The target is a DUF2058 family protein from Moraxellaceae, possibly a single domain of it, with the sequence: CIRDRASIIQMIKQHKIVDFAGDVAYQFIDENKIKKVYLSQQVYNALVTGSLVIAKDQDQYAYLPKALAEKIDQKMKGFILINNAEKNEQTTDEEDPYAVYVIPDDLMW

Its site combines helices, strands and loops. The binder is a nanobody, numbered sequentially along its chain, that starts as: DVQLQESGGGLVQAGGSLRLSCAASGSISDFFYLGWWRQAPGKEREFVARIYDNGIIDLADSVKGRFTISIDSAENTLALQMNRLKPEDTAVYYCFAFDDDDYWGQGTQVTVSS

Modelled complex:
Amino acid sequence: CIRDRASIIQMIKQHKIVDFAGDVAYQFIDENKIKKVYLSQQVYNALVTGSLVIAKDQDQYAYLPKALAEKIDQKMKGFILINNAEKNEQTTDEEDPYAVYVIPDDLMW
Amino acid sequence: DVQLQESGGGLVQAGGSLRLSCAASGSISDFFYLGWWRQAPGKEREFVARIYDNGIIDLADSVKGRFTISIDSAENTLALQMNRLKPEDTAVYYCFAFDDDDYWGQGTQVTVSS
Repeated sequence: CIRDRASIIQMIKQHKIVDFAGDVAYQFIDENKIKKVYLSQQVYNALVTGSLVIAKDQDQYAYLPKALAEKIDQKMKGFILINNAEKNEQTTDEEDPYAVYVIPDDLMW
Repeated sequence: DVQLQESGGGLVQAGGSLRLSCAASGSISDFFYLGWWRQAPGKEREFVARIYDNGIIDLADSVKGRFTISIDSAENTLALQMNRLKPEDTAVYYCFAFDDDDYWGQGTQVTVSS
């Protein structure tokens, strides 16, 4: 398990996108908290379509191709976050789904 | 079983341009990503550029705005257009492909004279 964990950390470090930062806000859930990152348009679009997924290595987020993320998840659970773009659920009724999309700076906390 | 062959290296003056090509024996669509690394004498091999199977381009800070990576699907080749070259870009440039295994080319020398 220690060897597998170290191997996965090295795999994420070697293959993660380096040039991900930009001006496009993207929100996702990590450990029941809403997290917000600022991405390039291409990385944002890829997360929305699911061709990229978010991996977490301790306190840092990384962006990996879906196929590589699936192989990592098969080796060990706990590194790959659920892709919120694929949670486009039909379940209804939530009071205010668009409140999650837009958080004004003066209302964010 | 995958063969990668670089071409296009050479000697160029600072400020000049070179275009590297990498021919692959297998289909380029079979890889998670393809890219370029480089190694200067006495230094570790460093990342330059890559293009993922979803079309995302990833560039090292040191080459952003100067280098462009692309795939020619018809020729099944990976290309690196290098503009505004600097002496610090001098290195052996390696084509790299990843599909769960690492595949490296033989390398092509790029020398930028001041």

All structures and binding outcomes here are computed predictions, not laboratory measurements. Initially, binder Y33, R50, Y52 and D58 meet the target stretch from Q14 to D19, while binder F32, F98 and D100 reach the target helix bearing A67, L68 and K71.

With R to Q at position 50, in CDR2, the binder is predicted to fall far short of the starting design, the initial running best. Arginine hydrogen-bonds to the backbone of target Q14 and K16 and rests against H15. The glutamine variant cannot be placed reliably, so its contacts are unknown.

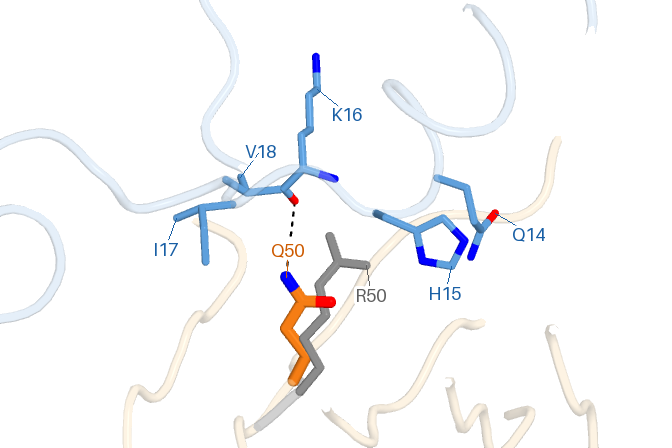
R to Q at position 50, with the old side chain gray, the new one orange and target Q14 to V18 blue. Each close-up shows one of several predicted models, with close polar atoms joined by dashes; the description keeps to bonds found in a majority of the models.

Introducing R to W at position 50 sharply decreases predicted affinity. Again no dependable binding arrangement emerges. Tryptophan is rigid and has fewer hydrogen-bond donors than arginine, but the cause remains uncertain.

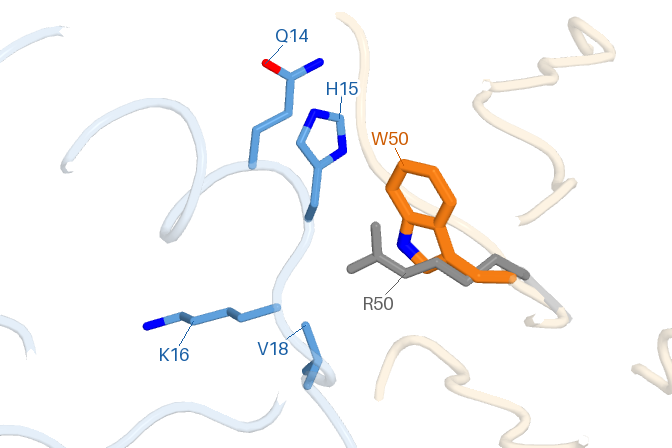
R to W at position 50, overlaid on the earlier pose, near target Q14, H15 and K16.

The model estimates that F to H at position 32, in CDR1, together with I to L at position 56, in CDR2, boosts binding. Binder H32 keeps target A67 but gives up L68 and K71, while binder L56 retains target Q42 and trades I17 and L52 for V43. Elsewhere, binder Y33 and F98 gain target P65 as binder Y52 leaves it, binder W37 meets target Q14, and binder Y52 and I57 lose hydrogen bonds. Neither swap can be credited alone, and both enter the running best.

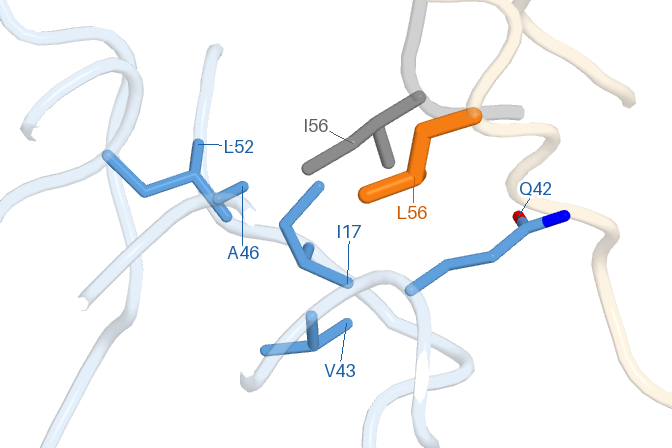
I to L at position 56, among target I17, Q42, V43 and L52.

As long as D to Q at position 102, in CDR3, is included, the binder is expected to trail the running best badly. The side chain's hydrogen bond moves from target H15 to Q14, and binder F98 loses target P65. A carboxylate may suit the histidine better than a neutral amide does.

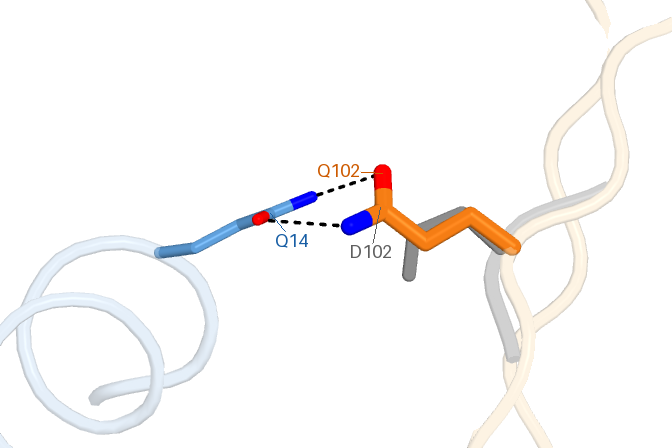
D to Q at position 102, near target Q14, with the old binder overlaid on the new pose.

Introducing Y to F at position 52, in CDR2, increases predicted affinity, and the swap is kept. The ring holds target I17 and now also lies against P65. Removing the hydroxyl plausibly lets it settle more closely between these nonpolar residues.

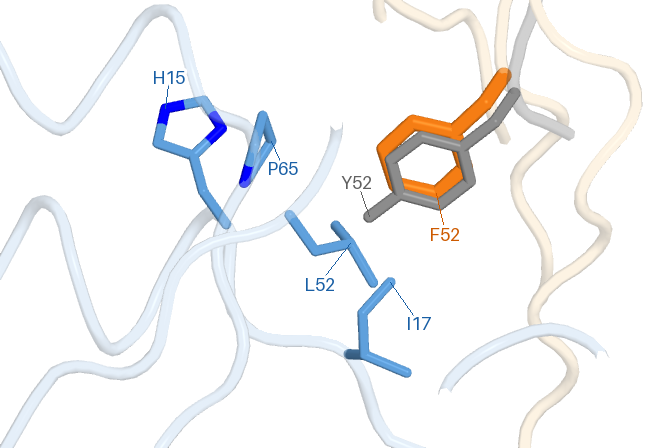
Y to F at position 52, with target H15, I17, L52 and P65.

By the model's estimate, D to E at position 100, in CDR3, hardly changes binding, so aspartate stays. Both residues hydrogen-bond to target K71 through their own backbone, which probably makes side-chain length unimportant.

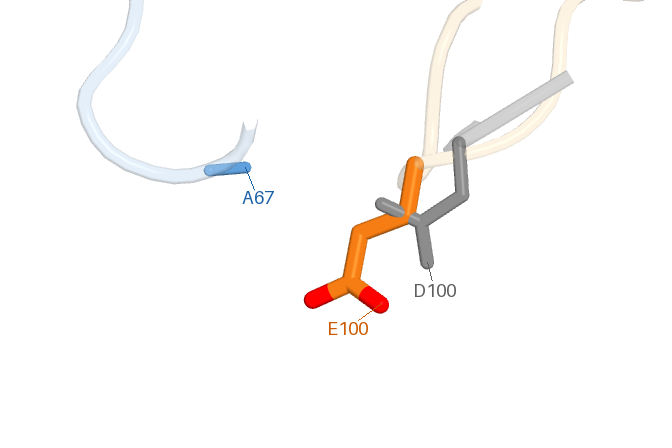
D to E at position 100, beside target A67.

With N to F at position 54, in CDR2, the binder is predicted to outbind the running best, and replaces it. Asparagine by now only grazes target S51, whereas phenylalanine covers A46, S51 and L52. The large ring likely buries a partly nonpolar patch that the small amide leaves open.

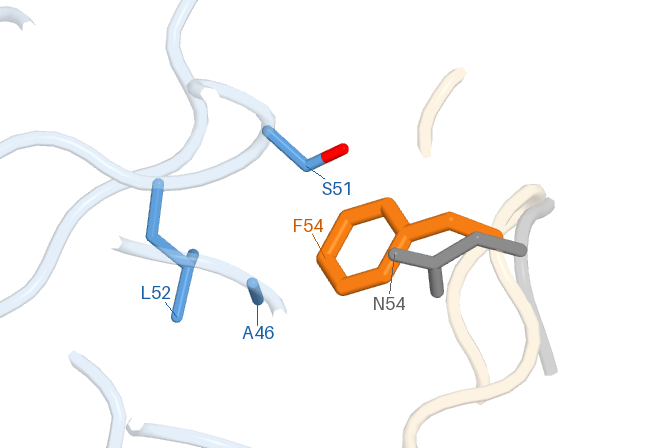
N to F at position 54, with target A46, S51 and L52.

Introducing I to Q at position 57, in CDR2, leaves predicted affinity about the same, and the swap is dropped. Isoleucine merely brushes target Q42 and glutamine finds no lasting partner, so little seems to be at stake.

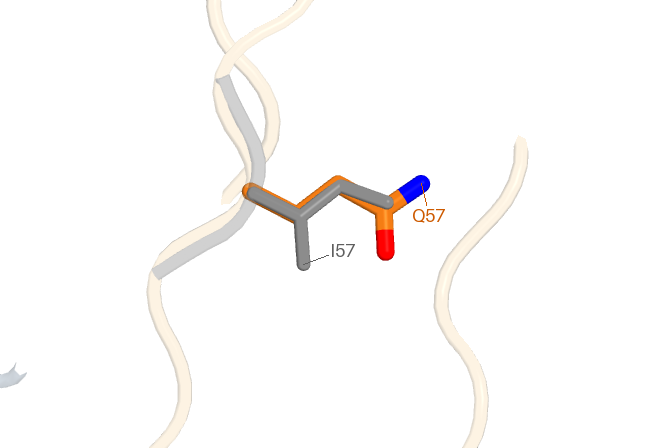
I to Q at position 57, with no target residue near enough to draw.

The model estimates that F to Q at position 98, in CDR3, diminishes binding. Phenylalanine spans target H15 and L68, while glutamine keeps only H15. Binder R50 and D102 also lose their hydrogen bonds to target H15, and binder F96 leaves target Q14. The ring may both cover the leucine and steady its neighbors.

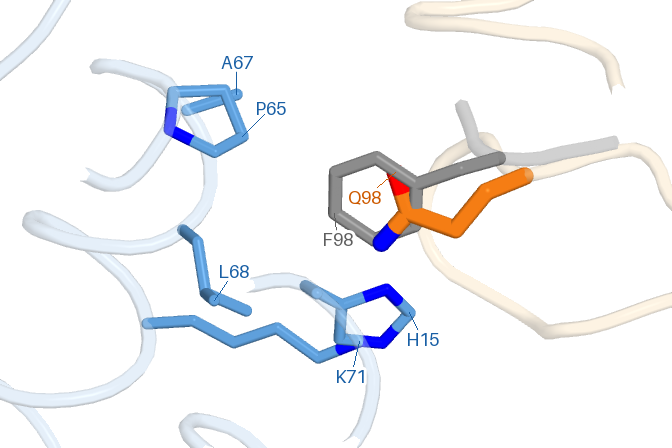
F to Q at position 98, among target H15, P65 and L68.

Carrying Y to E at position 33, in CDR1, and F to R at position 96, in CDR3, the binder is expected to underperform the running best. Binder E33 still hydrogen-bonds to target H15 but no longer lies against it, and binder R96 only skims target Q14 and H15, where phenylalanine sits closely. Other contacts with target H15 and L68 disappear, although binder D100 gains a salt bridge to target K71. Lost aromatic packing is a likely cause, but the swaps cannot be judged separately.

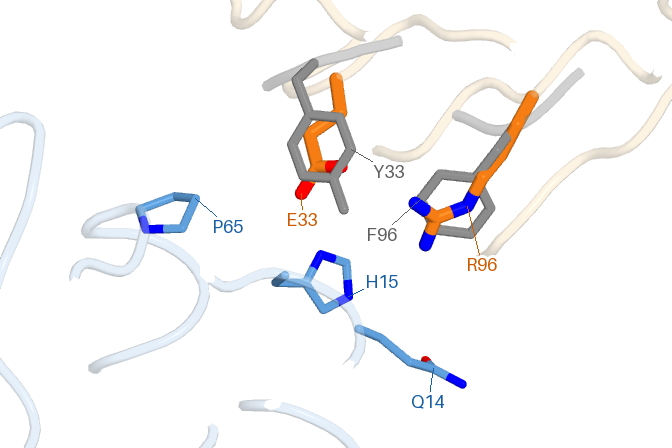
Y to E at position 33 and F to R at position 96, with target Q14, H15 and P65.

Introducing F to P at position 52 lowers predicted affinity. Contact with target I17 and P65 vanishes, as does the bond from binder R50 to the backbone of target H15. Proline is probably too small to replace the ring and may also distort the loop.

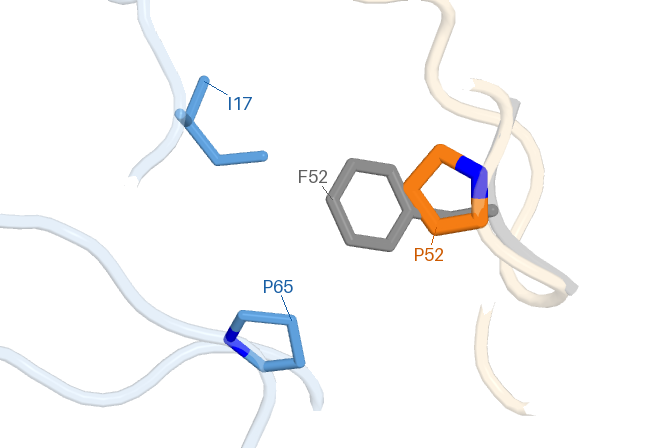
F to P at position 52, with target I17 and P65.

The model finds binding essentially unchanged by D to M at position 100, which is not retained. Methionine adds contact with target A67 and preserves the backbone bond to target K71, suggesting that the negative charge is dispensable here.

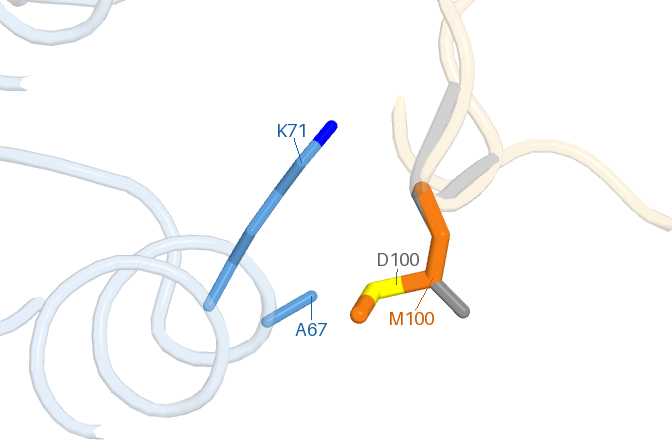
D to M at position 100, with target A67 and K71.

With D to E at position 100, now tested alongside binder F54, the variant is predicted to track the running best closely. The backbone bond to target K71 again persists, and aspartate stays.

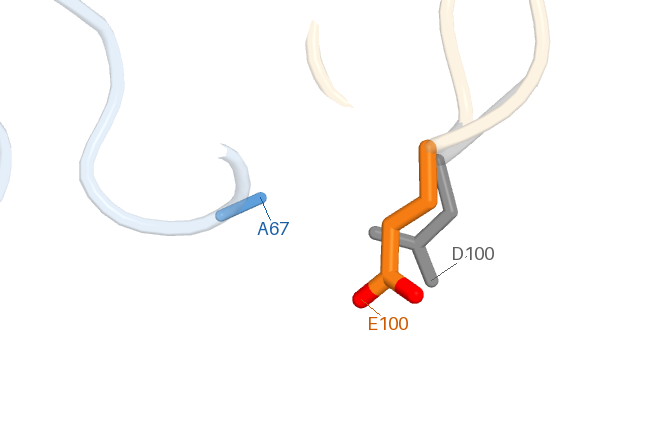
D to E at position 100, near target A67.

Introducing D to K at position 101, in CDR3, has little effect on predicted affinity and is not carried forward. Aspartate is only marginally in contact with target K71, and lysine has no stable partner. The position appears peripheral enough to tolerate charge reversal.

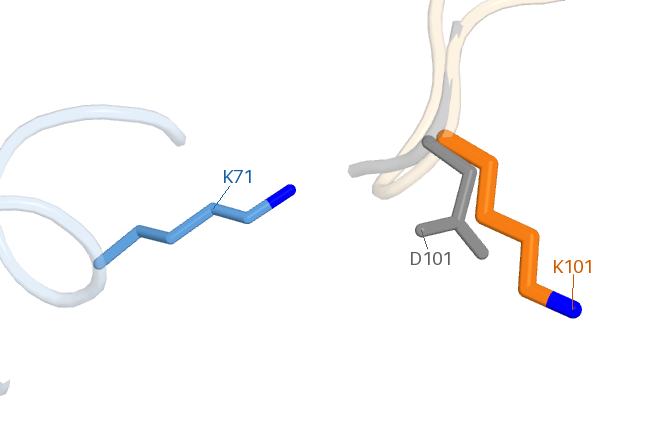
D to K at position 101, near target K71.

The model estimates that R to H at position 50 weakens binding. Arginine in the running best hydrogen-bonds to the backbone of target Q14, H15 and K16, while histidine scarcely reaches Q14. Binder D58 also comes close to target D19, another negative charge. Both changes are possible contributors, though neither is established as the cause.

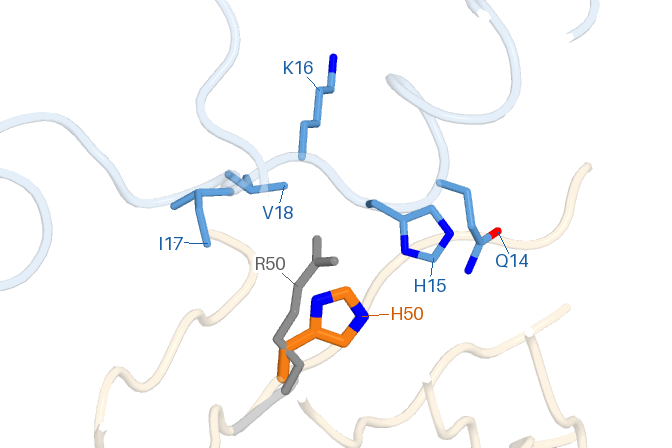
R to H at position 50, along target Q14 to V18.

As long as Y to L at position 33 is included, the binder is expected to lag the running best. Leucine cannot supply tyrosine's hydrogen bond to target H15 and only grazes H15 and P65. Binder R50 also exchanges its bond to target H15 for simple packing. Since the earlier glutamate keeps the bond but loses the packing, tyrosine's advantage may lie in providing both.

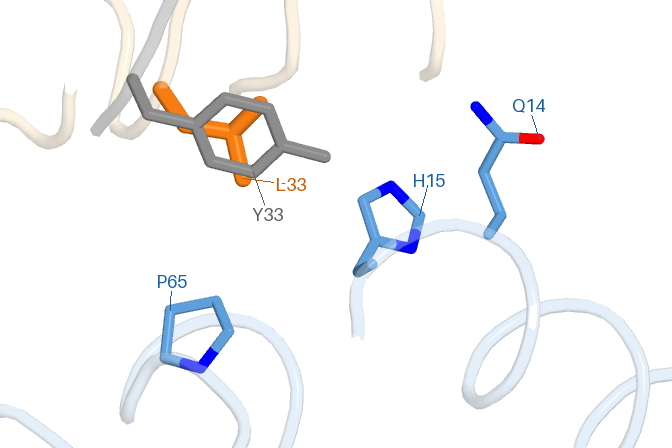
Y to L at position 33, with target Q14, H15 and P65.

Introducing R to S at position 50 leaves predicted affinity roughly unchanged, and arginine stays. Serine forfeits the bonds to the target backbone, and binder D58 again nears target D19, so those changes alone cannot explain the histidine result. A new salt bridge from binder D101 to target K71 may compensate, or a small residue may fit where bulkier replacements do not. The contacts do not settle this.

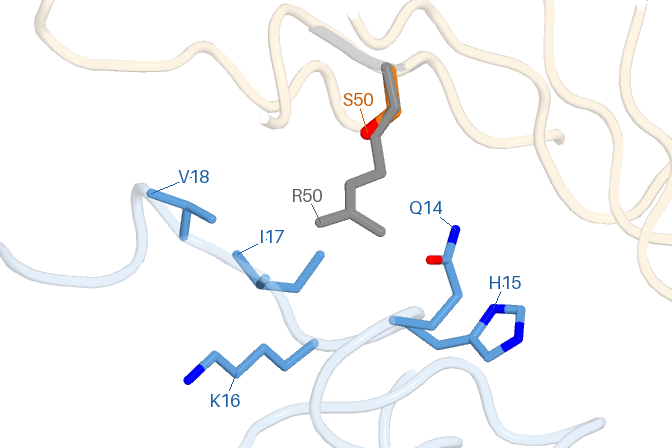
R to S at position 50, along target Q14 to V18.

The model estimates that D to Q at position 58, in CDR2, greatly diminishes binding. Glutamine preserves the contacts with target I17 and V18 but loses the hydrogen bond to the backbone of D19. Binder R50, F52 and L56 lose contacts with target Q14, P65 and V43, respectively, despite gains at binder G55 and F98. The short carboxylate, well suited to accepting bonds from backbone amides, may keep CDR2 aligned.

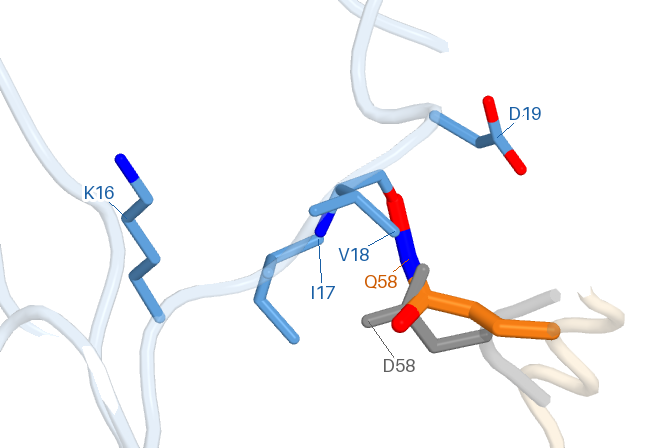
D to Q at position 58, along target K16 to D19.

The best design overall carries H32, F52, F54 and L56, and is predicted to bind far better than the start. Its sequence is: DVQLQESGGGLVQAGGSLRLSCAASGSISDFHYLGWWRQAPGKEREFVARIFDFGLIDLADSVKGRFTISIDSAENTLALQMNRLKPEDTAVYYCFAFDDDDYWGQGTQVTVSS

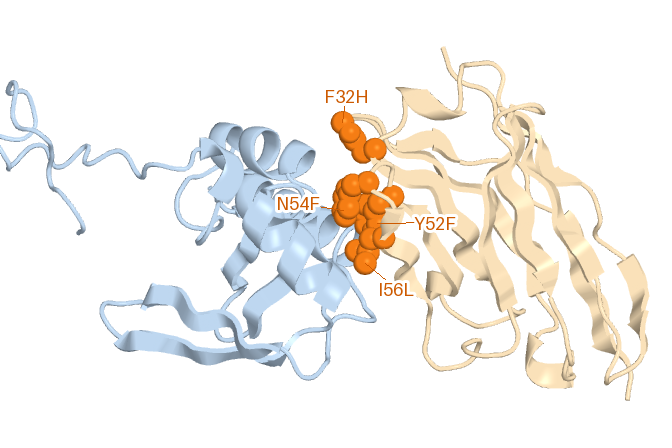
The final complex, with the target pale blue, the binder pale orange and the side chains changed from the start as orange spheres.

The predictions favor a binder that grips target Q14 to D19 with polar groups surrounded by aromatic rings. Aspartate suits binder position 58, against the backbone of target V18 and D19, and position 102, against target H15. Binder Y33 and F98 enclose that histidine, probably helped by F96, which is tested only in a pair. Arginine at binder position 50 bonds to the target backbone, although serine fares similarly.

Phenylalanine is favored at binder position 52, over target I17 and P65, and at position 54, over target A46, S51 and L52. Binder H32 and L56 are supported only together, while positions 57, 100 and 101 tolerate the swaps tried without benefit. The predictions argue against glutamine at binder positions 58 and 102, against glutamine, tryptophan or histidine at 50, and against giving up the rings at 33, 52 and 98.